The target is a DNA alkylation repair protein from an Acidobacteriota bacterium, or possibly one domain of it. The binding site is mostly helical and mixes aromatic and aliphatic side chains with polar and charged ones.

Target sequence: MCFNLFDRTPHAWAKVTQWSSSKDEFVKRTAFALLWSLSVHDKRAGNEPFVQGLVLVERADDDERNFVKKAVNMALRAIGKRNRALNTAAVSVARRLAGSRNATARWVGKDALRETVGRSEETIKRPLTLSAMCCPSQTAPPTP

Starting minibinder, 74 residues long: MSARIKVLEDLKDIFKELGDDRIAIKFVRFLEYLLNKLKNGGPDSVSIEELNKAFDKFMALEAAFLDELEELLQ

The two are predicted to dock like this:
């Protein structure tokens, strides 16, 4: 039987957005846990909500609180596992984070590239930079 | 504290709408357990660390289920 969680997705996605901006550690980490759960369970959703989820991930990339940064990283990796287009989008985000001046953002991005989003590409020994350009609209410059 | 209760209530409502999903049913029961502790014992009855660890455990259970599903679909 398919999961029909996502016949109700406007409510869940609204909560992801609402909670991702909370000052409360538990509330904010729960936003990204819900994003993770949607990433692994919503088999019928198109890519657009998850591209928006990547925006929320990037907005939270500087939160040093241990449970928040772990949930942000897990959501980033889960989105990247959904399909090739979302993998390319997630790699693009992860590479921007890995180049950040913020240490938490660098950890989130580098871990995602090593573990889930970029690991198979490094095993294949292909340029990661080029694969980061795929489907989402983005304007990331190559520096600093 | 009431923001945490509200989040847990909203999560419960989201997953209850899945009704017949066994993972969703287990998650609803987990959320009811946490809500009961917080409502009856107050904010000190469940620490932020306990809340976070409980969610990490739930996510580990979800990951194990997905591994089994992927194996079946191979």
């Amino acid at each position: 039987m398919c999961f029909n969680l996502f016949d109700r997705t406007p409510h869940a996605w609204a909560k992801v957005t609402q909670w991702s901006s909370s000052k409360d550690e538990f509330v904010k980490r729960t936003a990204f846990a819900l994003l993770w759960s949607l990433s692994v369970h919503d088999k019928r959703a198109g890519n657009e909500p998850f591209v928006q989820g990547l925006v929320l991930v990037e907005r939270a990339d500087d939160d040093e609180r241990n449970f928040v940064k772990k949930a942000v990283n897990m959501a980033l990796r889960a989105i990247g596992k959904r399909n090739r287009a979302l993998n390319t989008a997630a790699v693009s985000v992860a590479r921007r984070l890995a180049g950040s001046r913020n240490a938490t953002a660098r950890w989130v991005g580098k871990d995602a590239l090593r573990e889930t989003v970029g690991r198979s590409e490094e095993t294949i020994k292909r340029p990661l930079t080029l694969s980061a350009m795929c489907c989402p609209s983005q304007t990331a410059p190559p520096t600093p | 504290m009431s923001a945490r209760i509200k989040v847990l209530e909203d999560l419960k409502d989201i997953f209850k709408e899945l009704g017949d999903d066994r993972i969703a049913i287990k998650f609803v029961r987990f959320l009811e357990y946490l809500l009961n502790k917080l409502k009856n014992g107050g904010p000190d009855s469940v620490s932020i660390e306990e809340l976070n660890k409980a969610f990490d455990k739930f996510m580990a259970l979800e990951a194990a289920f997905l591994d089994e599903l992927e194996e079946l679909l191979q």

The binder meets the site mainly through two helices. Helix 1 lies against target W19, F26, T30 and L34, while helix 3 runs past target F26, R29, F67 and W36. Helix 2 reaches target H41. All structures and outcomes here are computational predictions, not measurements. Each design is made from, and compared with, the working design, meaning the best so far.

We begin with L8E/D21E/K53R. Binder L8, in helix 1, rests on target F26; D21, in a loop, has no steady partner; and K53, in helix 3, grazes target F67. In summary, the prediction is a large setback. The variant cannot be placed reliably, so there are no new contacts to read. A charge beside the aromatic ring is a plausible cause, but the three substitutions cannot be separated.

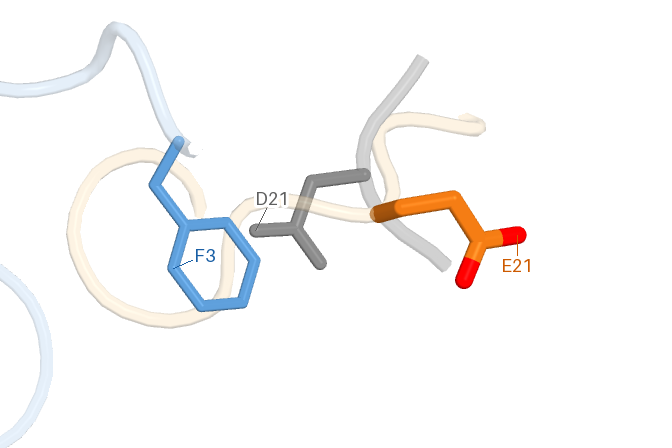
D21E near target F3, overlaid on the earlier pose, with the old side chain gray, the new one orange and target residues blue. Dashes in these pictures mark polar contacts in a single prediction; the description keeps to bonds found in a majority of the models.

L51D/M59R/A63G alters helix 3, where L51 touches target F26, M59 sits against target A33 and W36, and A63 just brushes that tryptophan. By the model's reckoning, this is a weaker binder than the working design. Its pose is uncertain. Charges replacing two nonpolar contacts could explain the loss, as could glycine's tendency to loosen a helix.

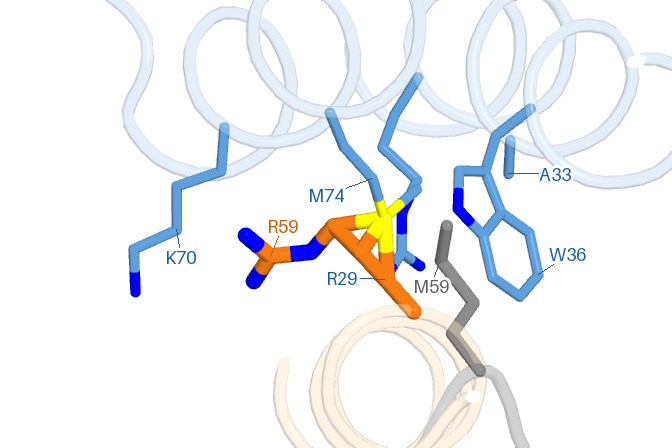
M59R with target R29, A33, W36, K70 and M74.

L8F/N52E/L66A replaces the leucine at position 8, on target F26, and two helix 3 residues: N52, which hydrogen-bonds to target R29 and touches target F67, and L66, which meets target V40. What it produces is weaker predicted binding. No dependable pose emerges, leaving the cause unresolved.

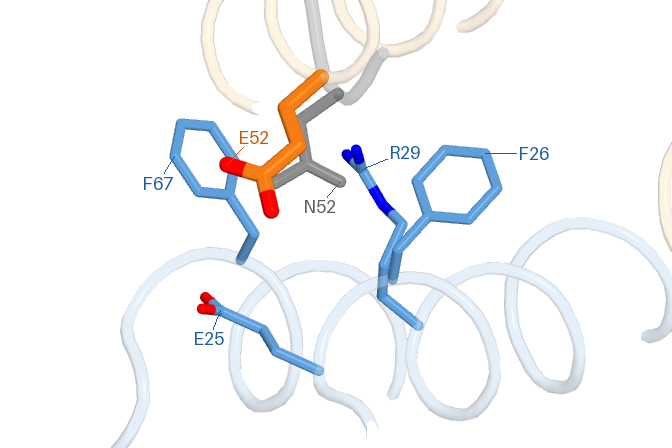
N52E with target E25, F26, R29 and F67.

Now consider R4E/I48L/E62M. Binder R4, in helix 1, forms a salt bridge with target D24 and, like I48 in helix 3, contacts target F26. Binder E62 lies against target W36 and hydrogen-bonds to target H41. With these substitutions, the modelled interaction is severely undermined. No pose can be trusted, though turning a salt bridge into a pair of acids is a reasonable suspect.

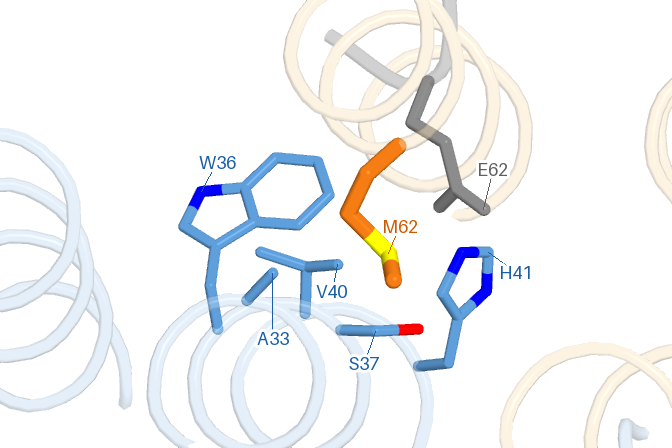
E62M overlaid on the earlier pose, near target W36, S37, V40 and H41.

F55L changes a helix 3 residue whose ring lies against target F26 and T30. The computed verdict is a roughly equivalent binder, and the substitution is not kept. The leucine touches target F26 and R29, suggesting that a smaller nonpolar side chain can do much of the ring's work.

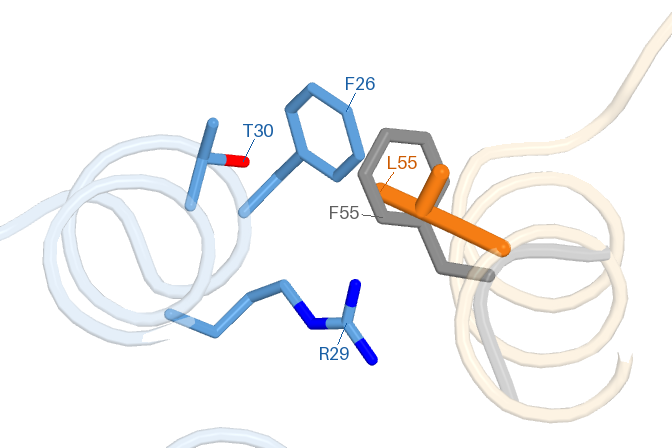
F55L with target F26, R29 and T30, the old binder overlaid on the new pose.

In A3Y/M59I, the helix 1 alanine starts out skimming target V27, and the methionine contacts target A33 and W36. The variant is predicted to perform on par with the working design, which stays. Binder Y3 reaches target D24 and V27, and I59 touches target W36 and M74. The pose shifts and binder E62 loses its hydrogen bond to target H41, so gains and losses may cancel.

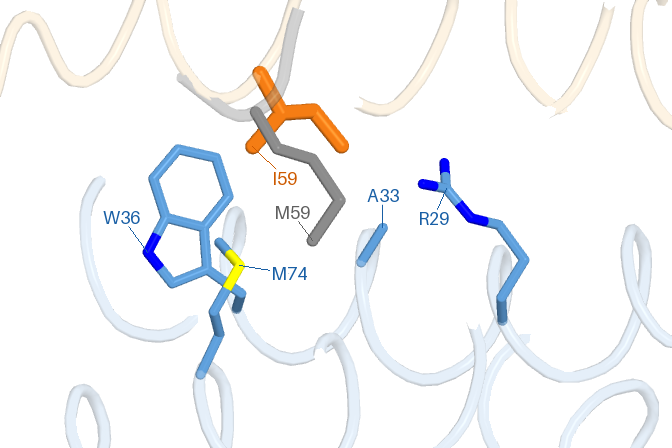
M59I with target A33, W36 and M74, the old binder overlaid on the new pose.

L11R/M59W changes the same methionine along with L11, which nestles among target W19, T30 and L34 from helix 1. The prediction amounts to a major setback, with no reliable placement. Arginine probably suits those largely nonpolar surroundings poorly, and tryptophan may be too bulky; either or both could be responsible.

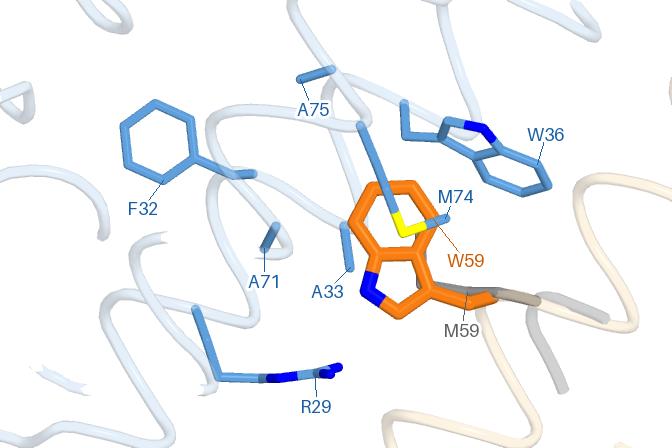
M59W overlaid on the earlier pose, near target F32, A33, W36 and M74.

Next is E17A/L18V/L51R. In helix 1, E17 brushes target R8 and L18 contacts target L5, while binder L51 leans on target F26. The model rates this a weaker binder than the working design and gives no firm pose. Both designs that put a charge at position 51 lose ground, which hints at a nonpolar preference without isolating it.

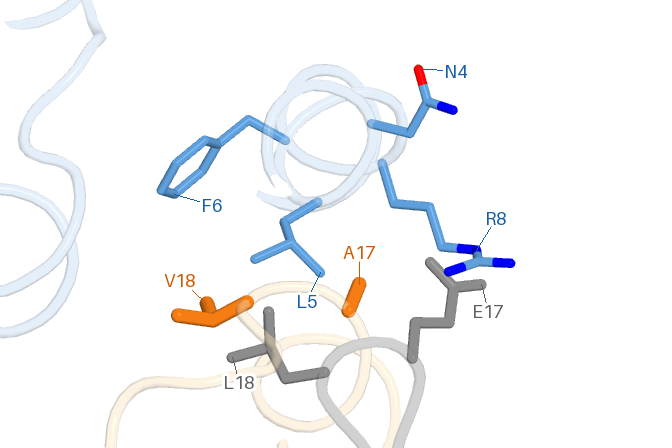
E17A and L18V with target N4, L5, F6 and R8.

I48Y replaces another binder neighbor of target F26. It leaves predicted binding essentially unaltered and is not adopted. The tyrosine keeps that contact and hydrogen-bonds to the same residue's backbone. Elsewhere, binder D67 gains a salt bridge to target K81 but approaches acidic target E115, and binder V7 and E62 each lose an interaction. The changes may simply balance.

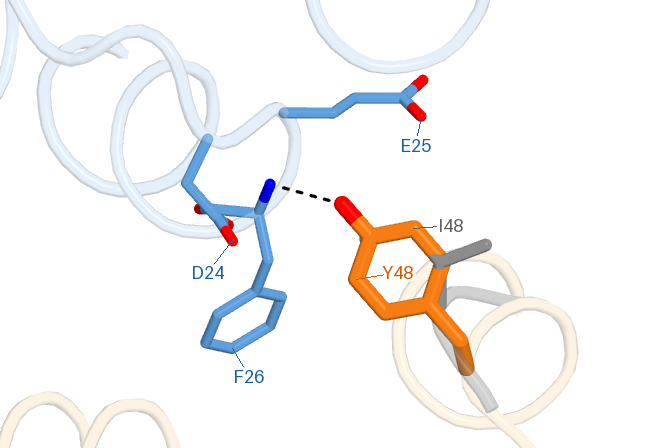
I48Y with target D24, E25 and F26.

L8V shortens the helix 1 side chain resting on target F26. The modelled interaction is largely undisturbed, and the working design stands. Valine still reaches the ring, which probably explains the tolerance, although binder E62 slips off target W36.

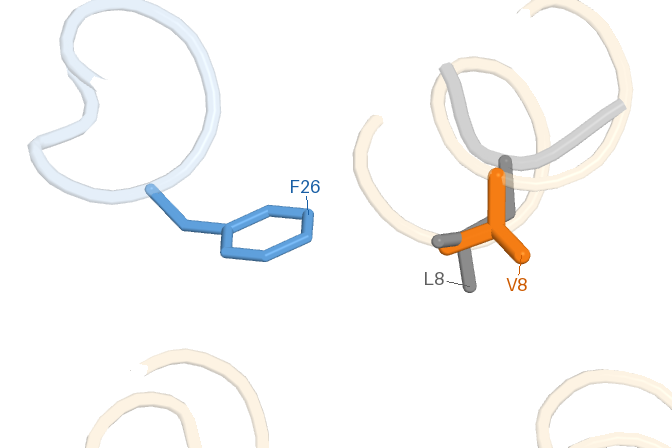
L8V beside target F26, the old binder overlaid on the new pose.

L8K puts lysine in place of that same leucine on target F26. The computed verdict is a badly impaired binder, lacking a credible pose. Here the substitution stands alone. Since valine is tolerated and the design containing glutamate also fares badly, we can infer that this position dislikes charge.

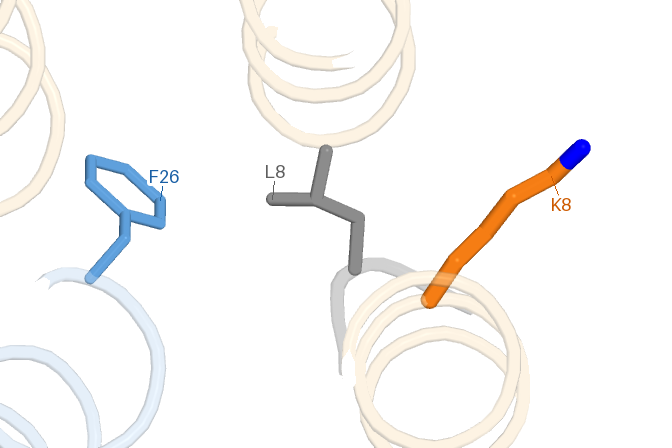
L8K beside target F26.

Still building on the starting sequence, A63E/L66Y changes two helix 3 residues, one grazing target W36 and the other resting on target V40. The variant is predicted to perform better and becomes the working design. Binder E63 lies along target W36 and M74 and forms a salt bridge with target R77, despite nearby target E115. Binder Y66 stays on target V40 and hydrogen-bonds to its backbone and to target K43. Elsewhere, binder N52 gains a hydrogen bond to target E25, while E62 loses its own to target H41. Both new residues combine packing with polar contacts, so either may account for the gain.

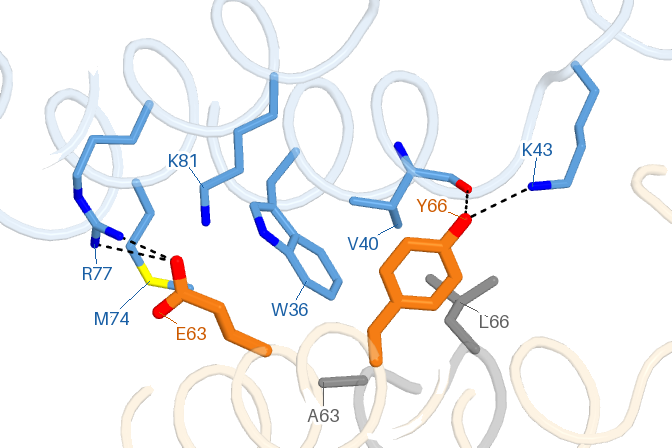
A63E and L66Y with target W36, V40, K43, M74 and R77.

I14T/I23V changes an isoleucine in helix 1, against target A12, K15 and L34, and one in helix 2, against target H41. In short, the prediction is a setback. Binder T14 no longer reaches target K15, V23 keeps its histidine contact, and E63 comes off target W36. The smaller side chains probably fill the interface less well.

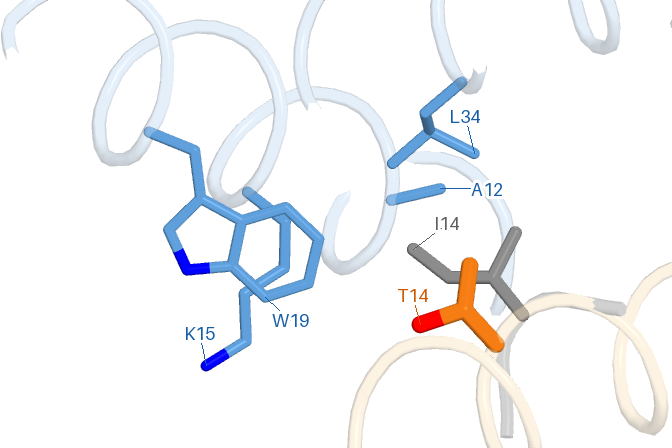
I14T with target A12, K15, W19 and L34.

L18M acts on a helix 1 leucine that now contacts target L38. By the model's estimate, this is a stronger binder, and it is carried forward. Methionine keeps that contact and adds target T9 and H41, although binder N52 loses its bond to target E25. The longer, flexible chain seems to reach surface that branched leucine cannot.

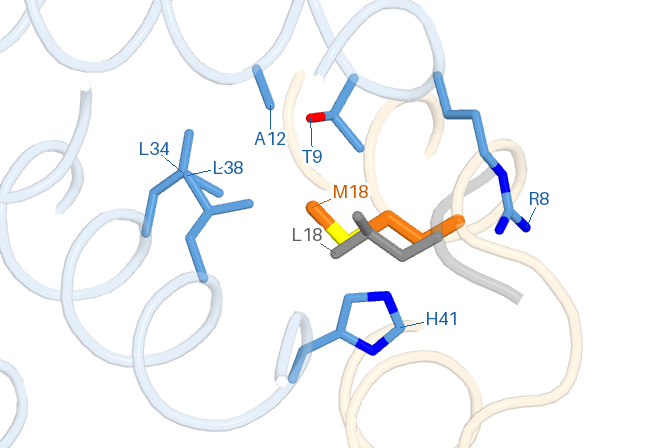
L18M with target T9, L38 and H41.

R4H/I5F/I23L spans helices 1 and 2. Binder R4 pairs with target D24 and touches target F26, I5 has no regular partner, and I23 now meets target W36 and H41. The result is tighter predicted binding, so all three join the working design. Binder H4 trades the salt bridge for a hydrogen bond and packing with target D24, still touching target F26. Binder L23 adds target S37, while F5 makes no steady contact. A closer fit at position 4 or 23 is plausible, but the credit belongs to the set.

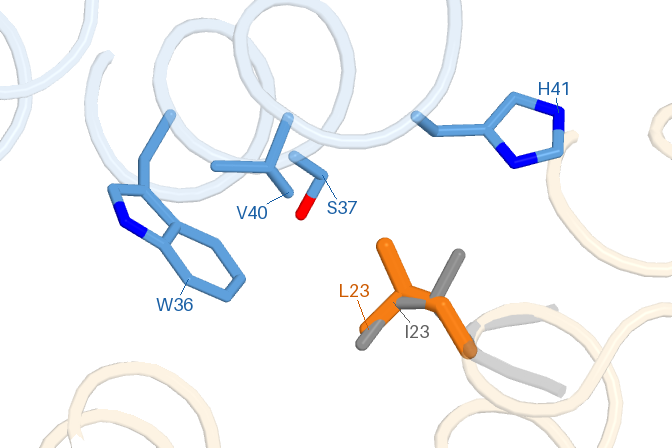
I23L with target W36, S37 and H41, the old binder overlaid on the new pose.

Take F15Y/L35I/F55M. Binder F15, in helix 1, contacts target L34 and S37; L35, in helix 2, has no lasting contact; and F55 now covers target F26, R29 and A33. Through these substitutions, the computed interaction is greatly undermined. Binder Y15 hydrogen-bonds to target S37 but leaves target L34, M55 loses target A33, and I35 stays unengaged. The pose shifts, parting binder L23 from target S37 and binder I48 from target F26. This scattered loss of packing may explain the result.

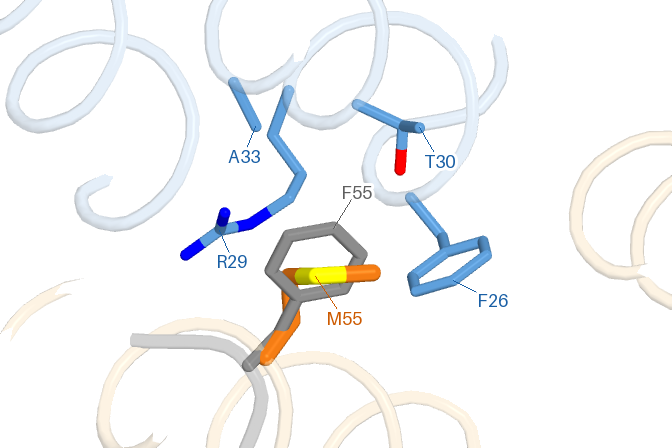
F55M with target F26, R29, T30 and A33.

A3E changes a helix 1 alanine with no consistent contact in the working design. The predicted verdict is an impaired binder. Glutamate touches target V27 but sits close to target D24, so repulsion between the acids is a likely cost.

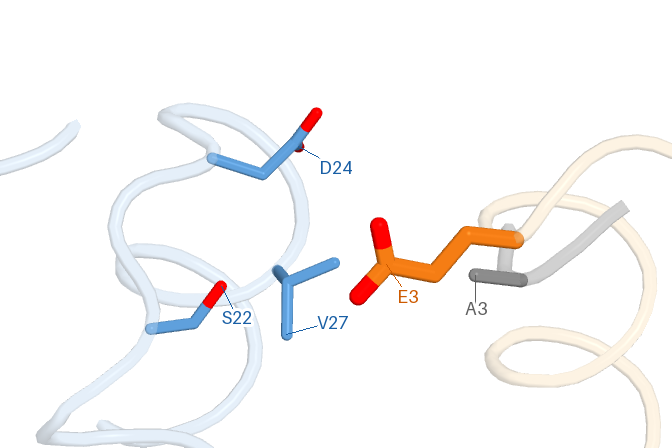
A3E with target S22, D24 and V27.

A3E/F15Y changes that unengaged alanine together with the phenylalanine on target L34 and S37. The variant is expected to perform about level with the working design and is not kept. Binder E3 remains near target D24, while Y15 again gives up target L34 and hydrogen-bonds to target S37. Binder M18 gains a backbone hydrogen bond to target H41, and binder F27 and Y66 reach target W36. F15Y thus appears to offset the cost of A3E, making it unlikely to be the sole cause of the drop with F15Y/L35I/F55M.

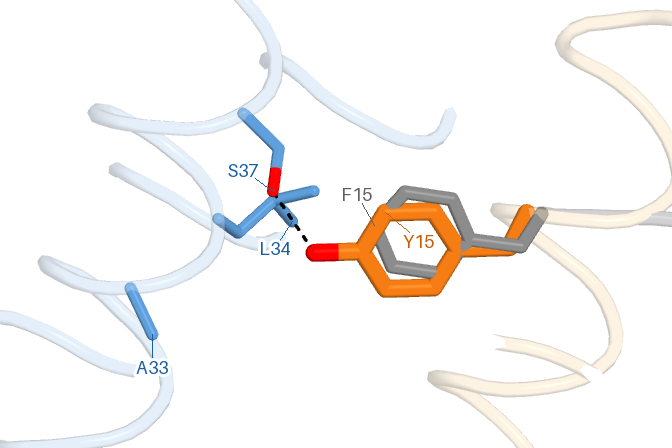
F15Y with target A33, L34 and S37.

The best design overall carries R4H/I5F/L18M/I23L/A63E/L66Y. It is predicted to be far better than the start, with a confidently modelled interface.

Final sequence: MSAHFKVLEDLKDIFKEMGDDRLAIKFVRFLEYLLNKLKNGGPDSVSIEELNKAFDKFMALEEAFYDELEELLQ

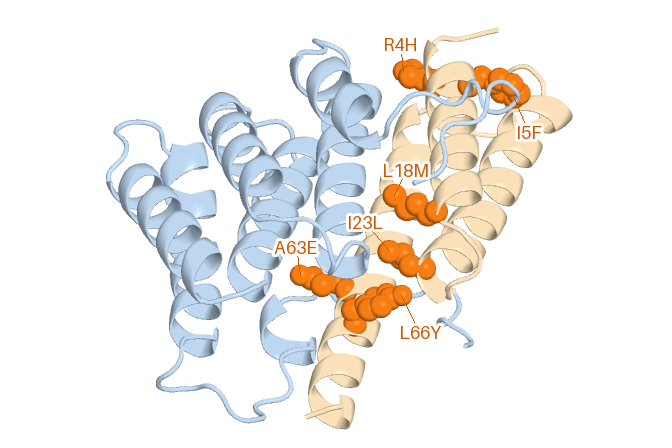
The final complex, with the target pale blue, the binder pale orange and side chains that differ from the start as orange spheres.

For this target, the predictions favor a broad nonpolar face bordered by matched polar groups. Binder L8, I48, L51 and F55 surround target F26. Shape is somewhat negotiable here, since valine at 8, tyrosine at 48 and leucine at 55 are each tolerated. Binder V7, L11, I14 and F15 cover the patch around target W19, T30 and L34, and binder M59 sits on target A33, W36 and M74. Near target H41, the predictions favor methionine at 18 and, as part of a set, leucine at 23.

Among the polar contacts, binder H4 hydrogen-bonds to target D24, and binder acids D10, D56, E63 and D67 pair with target K15, K70, R77 and K81 respectively, while binder E70 and E71 share target R119. Tyrosine at 66 is favored together with glutamate at 63, although its contacts do not persist in the final model.

The predictions argue against charge at binder position 8 and, less certainly, at 11, 51 and 59. They also discourage placing an acid beside target D24, shrinking positions 14 and 23 together, and combinations that gain a hydrogen bond while giving up packing across the interface.